Student: The target is a bacterial four helix bundle protein: MIADQLLRSSISIGVNIVEAKSSSSRRDFIKFYEIALKSANESKYWFGLLRDATEAKKEEITPLLNELEEISKMLGASLLTLKNKRL

The starting binder is: HDEEEEEEEEEAKKHKKSSDDEEEELLEEMRDLLKVLEEPEEELEPEIKGKKPDDDPERDELIPQFEIVKFVRKFLKRALKLFRRILRELRRRR

Computed backbone of the complex, before any changes:
Amino acid sequence: MIADQLLRSSISIGVNIVEAKSSSSRRDFIKFYEIALKSANESKYWFGLLRDATEAKKEEITPLLNELEEISKMLGASLLTLKNKRL
Amino acid sequence: HDEEEEEEEEEAKKHKKSSDDEEEELLEEMRDLLKVLEEPEEELEPEIKGKKPDDDPERDELIPQFEIVKFVRKFLKRALKLFRRILRELRRRR
Repeated sequence: MIADQLLRSSISIGVNIVEAKSSSSRRDFIKFYEIALKSANESKYWFGLLRDATEAKKEEITPLLNELEEISKMLGASLLTLKNKRL
Repeated sequence: HDEEEEEEEEEAKKHKKSSDDEEEELLEEMRDLLKVLEEPEEELEPEIKGKKPDDDPERDELIPQFEIVKFVRKFLKRALKLFRRILRELRRRR
């Protein structure tokens, strides 16, 4: 069911941000951010399907997609910095 | 003979009930995540303010983390509200 996938991928974003904050190594920090980014992209996919499947909820879903886009951009930029500067 | 038929009905009821319990557990986990994420601003702000001004590389890394948490909190709050409504509507139609 789409709602279950959305719940799981949305939770995964937050869980991996918390895990990254608690990590004691740069390698683990990067790993958790990568999972969070993957989960954010997965959430954009599922929310896109939900928006297309239900016209009545389009106005509620569009802000979620915008926020996910910003989260993905910020995670991507941070990962590029972390991977490239500390090689 | 009737035992097999009753077992199938009981298994179907357990499956349906288990799915609803799983969804409520996920909603509770999302609420707990919001509580954990609420504190990062307070923890980061004192550390940023107390840093020496002559060397800022750690400061620059802390500020992006703060912004990511802020947006994730905003997203999760909005998503939680939407999920509660969707699940309520789906259960009402059953």

Tutor: Every structure and outcome here comes from a computed model of the interface, not from measurement.

Student: The first round swaps binder leucine 33 to phenylalanine, proline 40 to aspartate and phenylalanine 83 to isoleucine. What happens?

Tutor: Predicted affinity holds steady, so the starting design remains the parent, our best so far. Phe33 trades target Ile11 for Val18, and Asp40 forms a salt bridge with target Lys21, but the smaller Ile83 loses target Phe47. Gains and losses may cancel.

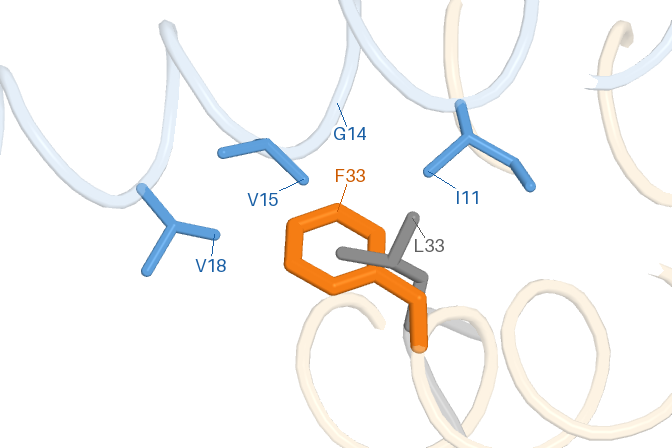
Leucine 33 to phenylalanine, with the old side chain gray, the new one orange, and target Ile11, Gly14, Val15 and Val18 blue. In every panel, a dashed line is a polar contact in that particular model; some don't hold up in repeat predictions, and the text doesn't count them.

Student: What about lysine 74 to glycine and glutamate 89 to aspartate?

Tutor: Predicted affinity barely moves, and the parent stays. Gly74 gives up most of the contact with target Glu67, while Asp89, shorter but still negative, keeps the salt bridge to target Lys57.

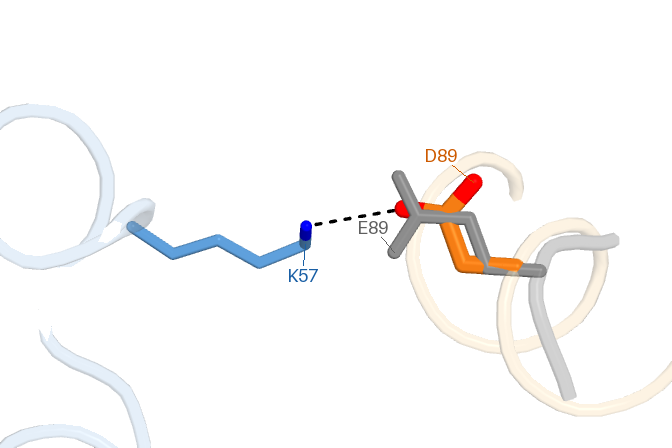
Glutamate 89 to aspartate, beside target Lys57.

Student: Methionine 30 to histidine, phenylalanine 75 to tyrosine and leucine 82 to proline?

Tutor: Predicted affinity falls, so the set is dropped. The contacts hardly explain it: His30 still meets target Ile11, Pro82 still meets target Glu60 and Leu64, and Tyr75 adds a hydrogen bond to target Ser10. Proline, lacking a backbone amide hydrogen, may destabilize the binder's second helix.

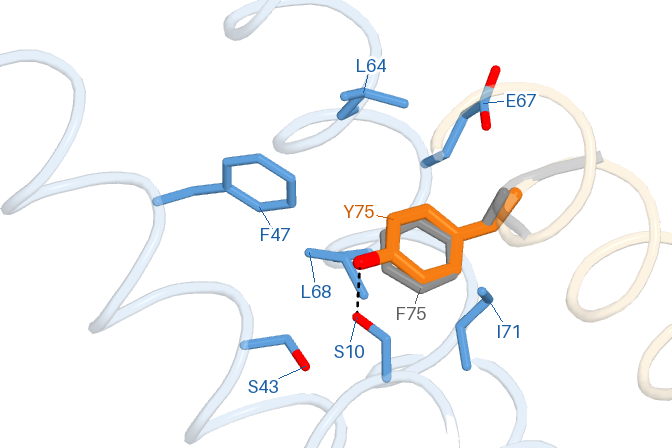
Phenylalanine 75 to tyrosine, among target Ser10, Phe47, Leu64 and Ile71.

Student: And glutamate 67 to proline, arginine 85 to glutamine and leucine 90 to proline?

Tutor: This round lowers predicted affinity and is discarded. Gln85 exchanges a salt bridge with target Glu60 for a hydrogen bond to Lys57, and Pro90 loses target Met1. Both prolines sit in the second helix, so backbone strain could also contribute.

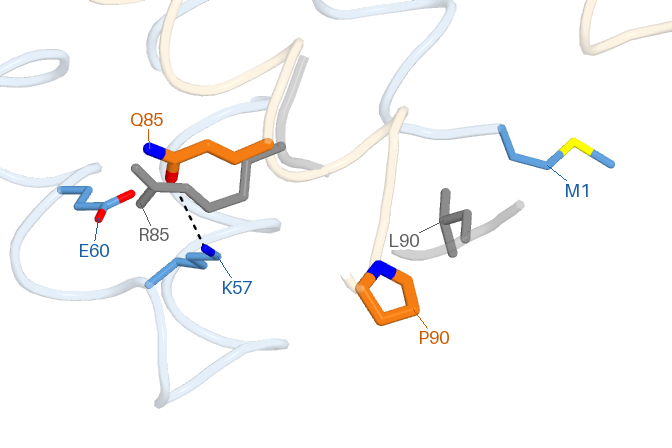
Arginine 85 to glutamine and leucine 90 to proline, with target Met1, Lys57 and Glu60.

Student: How do methionine 30 to glutamate and leucine 90 to tyrosine fare?

Tutor: Predicted affinity falls, and neither is kept. Glu30, in the first helix, lies against target Ile11 as methionine does, but a charge is probably costly on that nonpolar surface. Tyr90 also loses contact with target Met1.

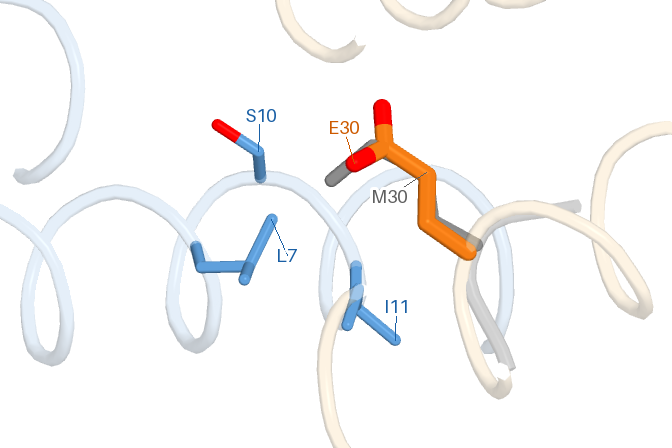
Methionine 30 to glutamate, near target Leu7, Ser10 and Ile11.

Student: What comes of glutamate 22 to glutamine with phenylalanine 71 to isoleucine?

Tutor: Little changes in predicted affinity, so the parent stands. Neutral Gln22 loses the salt bridge to target Arg8. Binder Ile71 keeps touching the target's own Ile71, while trading target Glu70 and Met74 for Glu67. Neither original side chain looks essential.

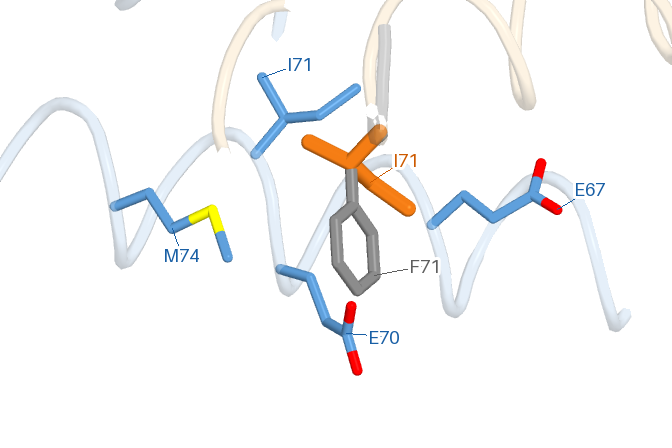
Phenylalanine 71 to isoleucine, facing target Glu67, Glu70, Ile71 and Met74.

Student: Glutamate 61 to valine and glutamine 65 to leucine?

Tutor: Predicted affinity stays level, and the swaps are left behind. Val61 reaches target Phe29 and Leu82, where glutamate has no lasting contact, and Leu65 adds target Lys21 and Tyr33 to Phe29. Why the extra packing brings no benefit is unclear.

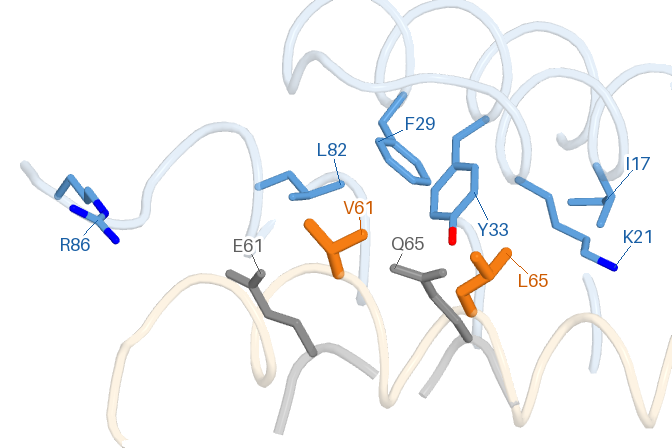
Glutamine 65 to leucine and glutamate 61 to valine, with target Lys21, Phe29, Tyr33 and Leu82.

Student: What about glutamate 67 to glutamine and arginine 78 to methionine?

Tutor: Predicted affinity is about the same, so the parent stays. Binder residue 67 only grazes target Met74 either way. Met78 preserves packing against target Pro63, Leu64 and Glu67 but loses the salt bridge. Binder Lys74 now pairs with that glutamate, perhaps compensating.

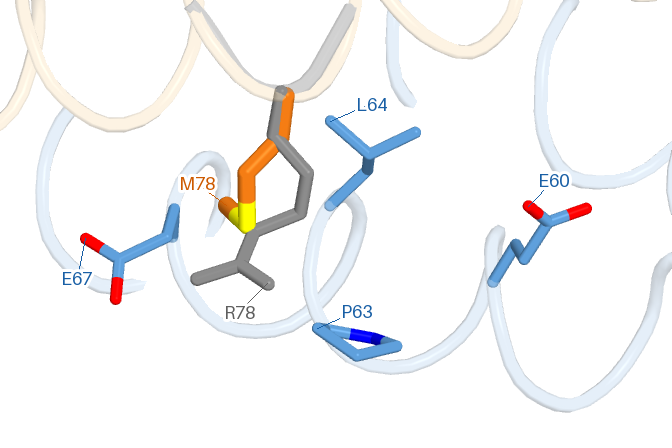
Arginine 78 to methionine, against target Pro63, Leu64 and Glu67.

Student: And phenylalanine 75 to histidine with glutamate 89 to threonine?

Tutor: There is no real shift in predicted affinity, and neither is adopted. His75 loses target Ser10, Ile13 and Phe47, but its ring still rests on Leu64, Leu68 and Ile71 and hydrogen bonds to Glu67. Thr89 gives up the salt bridge to target Lys57, which seems dispensable.

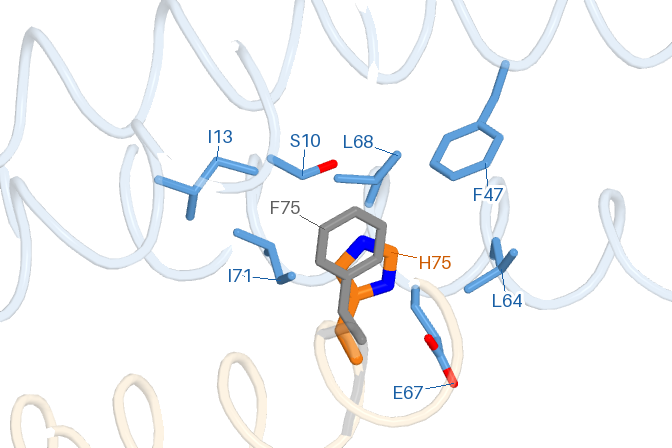
Phenylalanine 75 to histidine, among target Phe47, Leu64, Glu67 and Ile71.

Student: Leucine 26 to glutamine, leucine 33 to glutamate and phenylalanine 75 to asparagine?

Tutor: Predicted affinity falls sharply, and the set is rejected. The binder cannot be placed reliably, so its new contacts are unknown. In the parent, the leucines cover target Leu7, Ile11 and Val15, and Phe75 sits by target Phe47 and Leu64. Making all three polar plausibly strips hydrophobic anchoring from both helices.

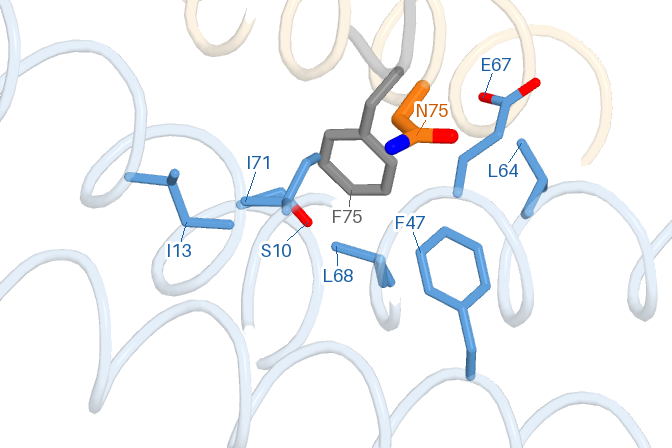
Phenylalanine 75 to asparagine, with target Ile13, Phe47, Leu64 and Leu68.

Student: How about leucine 33 to tyrosine, phenylalanine 83 to isoleucine and glutamate 89 to arginine?

Tutor: Predicted affinity falls, leaving the parent in place. Tyr33 slips from target Ile11 and Gly14 toward Val18, and Ile83 loses target Phe47. Arg89 puts a positive charge near target Lys57, probably turning attraction into repulsion. Any of these could matter.

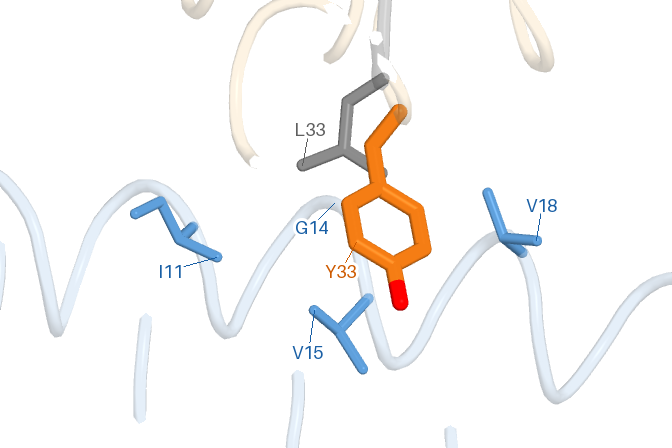
Leucine 33 to tyrosine, over target Ile11, Gly14, Val15 and Val18.

Student: Glutamate 23 to arginine, glutamine 65 to lysine and glutamate 67 to arginine?

Tutor: Predicted affinity is essentially unchanged, as is the parent. Arg23 replaces a like-charge encounter with a salt bridge to target Asp4, but Lys65 loses target Phe29, possibly offsetting that. Arg67 only brushes target Met74.

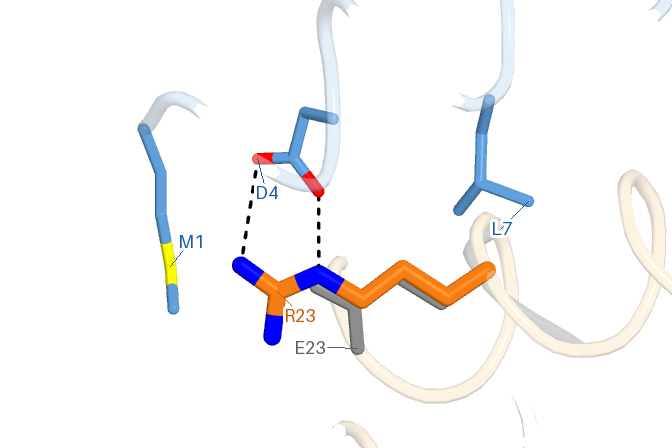
Glutamate 23 to arginine, near target Met1, Asp4 and Leu7.

Student: What do methionine 30 to tyrosine and leucine 33 to valine do?

Tutor: Together they lower predicted affinity and are dropped. Tyr30 spreads from target Ile11 onto Leu7 and Ser10, but Val33 loses target Ile11 and Val15, keeping only Gly14. Valine may be too short here, though the bulky tyrosine could share the blame.

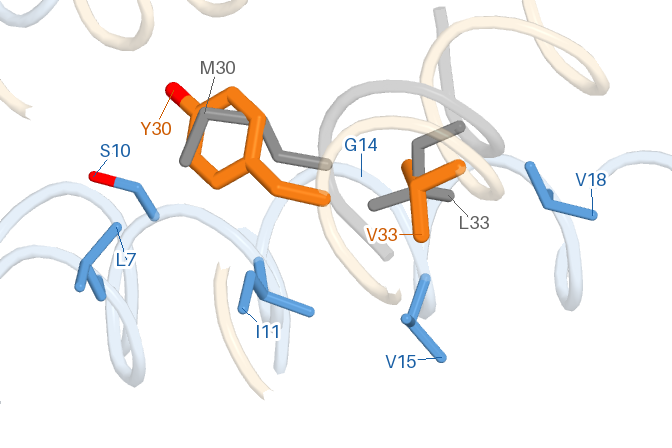
Leucine 33 to valine and methionine 30 to tyrosine, along target Leu7, Ile11, Gly14 and Val15.

Student: And phenylalanine 75 to tyrosine with leucine 82 to phenylalanine?

Tutor: Predicted affinity rises, and this becomes the parent. Phe82 keeps target Glu60 and Leu64 and extends to the nonpolar Phe47, Leu50 and Ile61. Tyr75 retains most of the old ring's packing and hydrogen bonds to target Ser10. The same tyrosine accompanies a fall in the third round, which hints that filling the pocket at binder position 82 matters, but neither swap is tried alone.

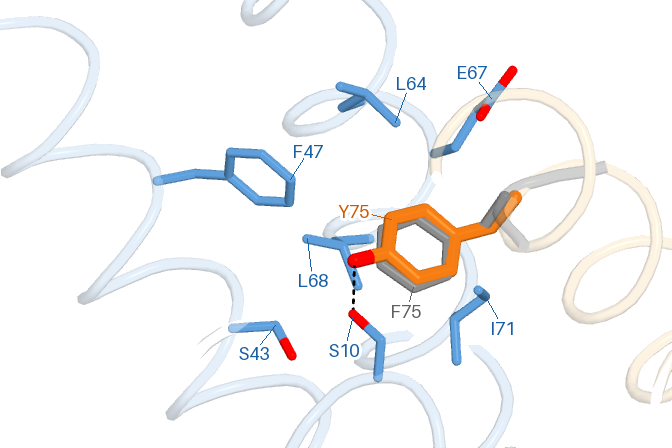
Phenylalanine 75 to tyrosine, with target Ser10, Phe47, Leu64 and Leu68.

Student: From that parent, what about glutamate 23 to aspartate, glutamate 29 to asparagine and phenylalanine 82 to asparagine?

Tutor: Predicted affinity falls, so none carries forward. Asp23 still puts negative charge near target Asp4, and Asn29 scarcely reaches target Ile11. Small, polar Asn82 vacates the pocket of target Phe47, Leu50 and Ile61, the likeliest cost.

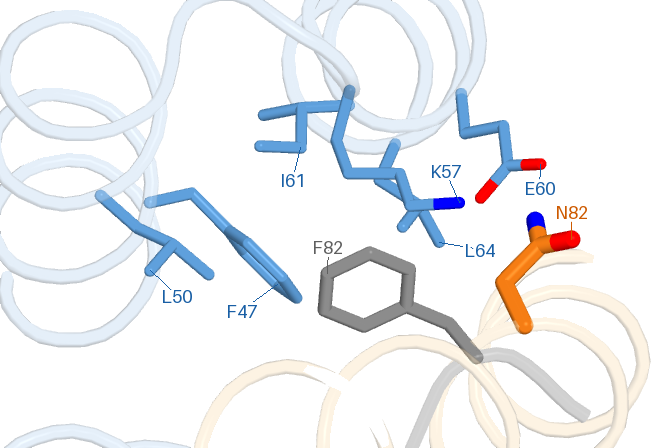
Phenylalanine 82 to asparagine, by target Phe47, Leu50, Ile61 and Leu64.

Student: Tyrosine 75 to arginine and phenylalanine 82 to leucine?

Tutor: The fall in predicted affinity is large, and both are rejected. Arg75 leaves target Ser10 and Phe47 for a salt bridge with Glu67, while binder Leu82 meets only target Pro63 and Leu64. The whole binder shifts, perhaps because the largely nonpolar groove cannot accommodate arginine's charge.

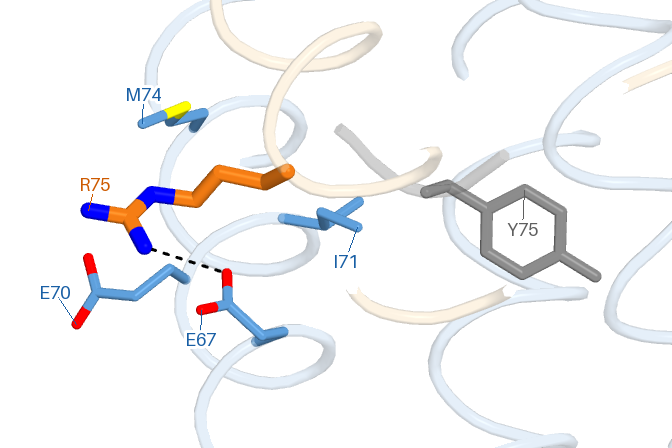
Tyrosine 75 to arginine, with the old binder overlaid on the new pose, near target Glu67, Glu70 and Ile71.

Student: How do proline 40 to valine, proline 57 to glutamate and valine 69 to threonine fare?

Tutor: Predicted affinity rises, and all three enter the parent. Their own contacts change little: Val40 still touches target Lys21, Glu57 just begins to reach target Arg26 and Lys85, and Thr69 still grazes target Ile17. However, binder Leu37 gains target Ile17, while binder Glu43 forms a salt bridge with target Lys21 and binder Leu44 leans against it. Removing prolines may let the helices settle better, though no swap is isolated.

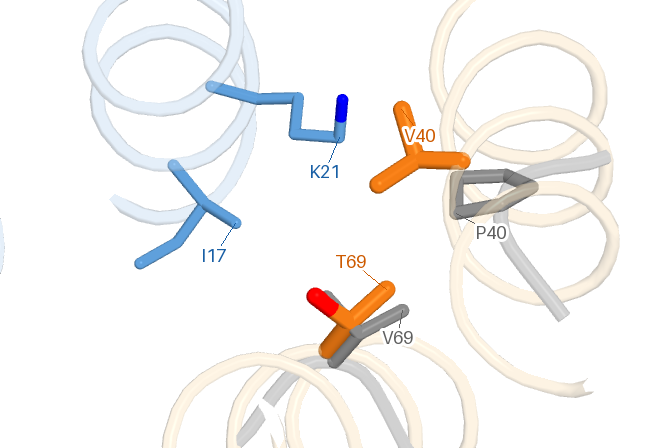
Proline 40 to valine and valine 69 to threonine, beside target Ile17 and Lys21.

Student: Leucine 26 to arginine, phenylalanine 71 to alanine and lysine 74 to arginine?

Tutor: Predicted affinity stays flat, so the parent is retained. Arg26 loses target Leu7 and Ile11 and pairs with Asp4, though close to the positive Arg8. Ala71 keeps only target Met74, and Arg74 leaves target Glu67 for a salt bridge with Glu70. New charge pairs may balance lost packing.

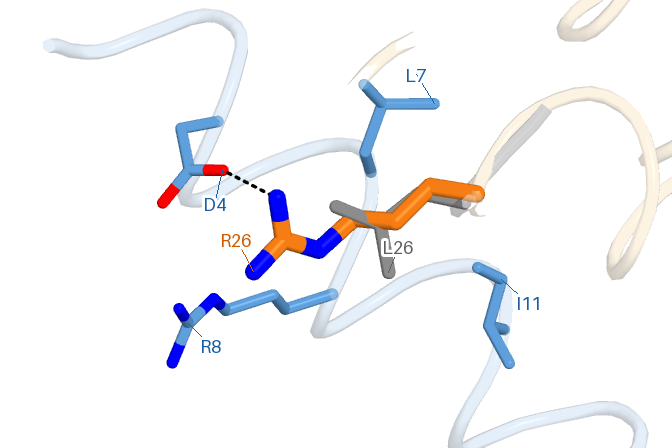
Leucine 26 to arginine, among target Asp4, Leu7, Arg8 and Ile11.

Student: Which design is best overall?

Tutor: The one carrying Val40, Glu57, Thr69, Tyr75 and Phe82, with a confidently modelled interface and predicted affinity far above the start: HDEEEEEEEEEAKKHKKSSDDEEEELLEEMRDLLKVLEEVEEELEPEIKGKKPDDDEERDELIPQFEITKFVRKYLKRALKFFRRILRELRRRR

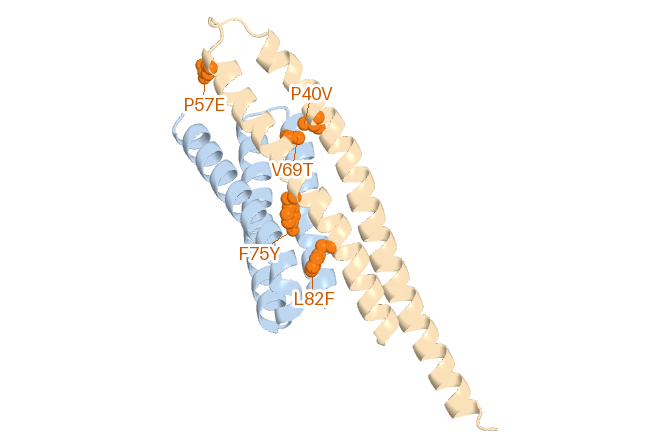
The final complex, with the target pale blue, the binder pale orange and the side chains that differ from the start as orange spheres.

Student: So what does this target want from a binder?

Tutor: The predictions favor two helices with nonpolar faces. On the first, Met30, Leu33 and Leu37 cover the target strip from Leu7 to Val18. Binder position 33 seems to suit leucine or phenylalanine. On the second, Tyr75, Phe82 and Phe83 gather around target Phe47, with the tyrosine hydrogen bonding to target Ser10, while binder Ile68 and Val72 extend the packing.

Salt bridges along the edges appear exchangeable. Since swaps always come in groups, individual causes remain inferences, but the predictions favor avoiding helical prolines, charges at binder positions 30, 33 and 75, a small polar residue at 82, and a positive residue at 89 facing target Lys57.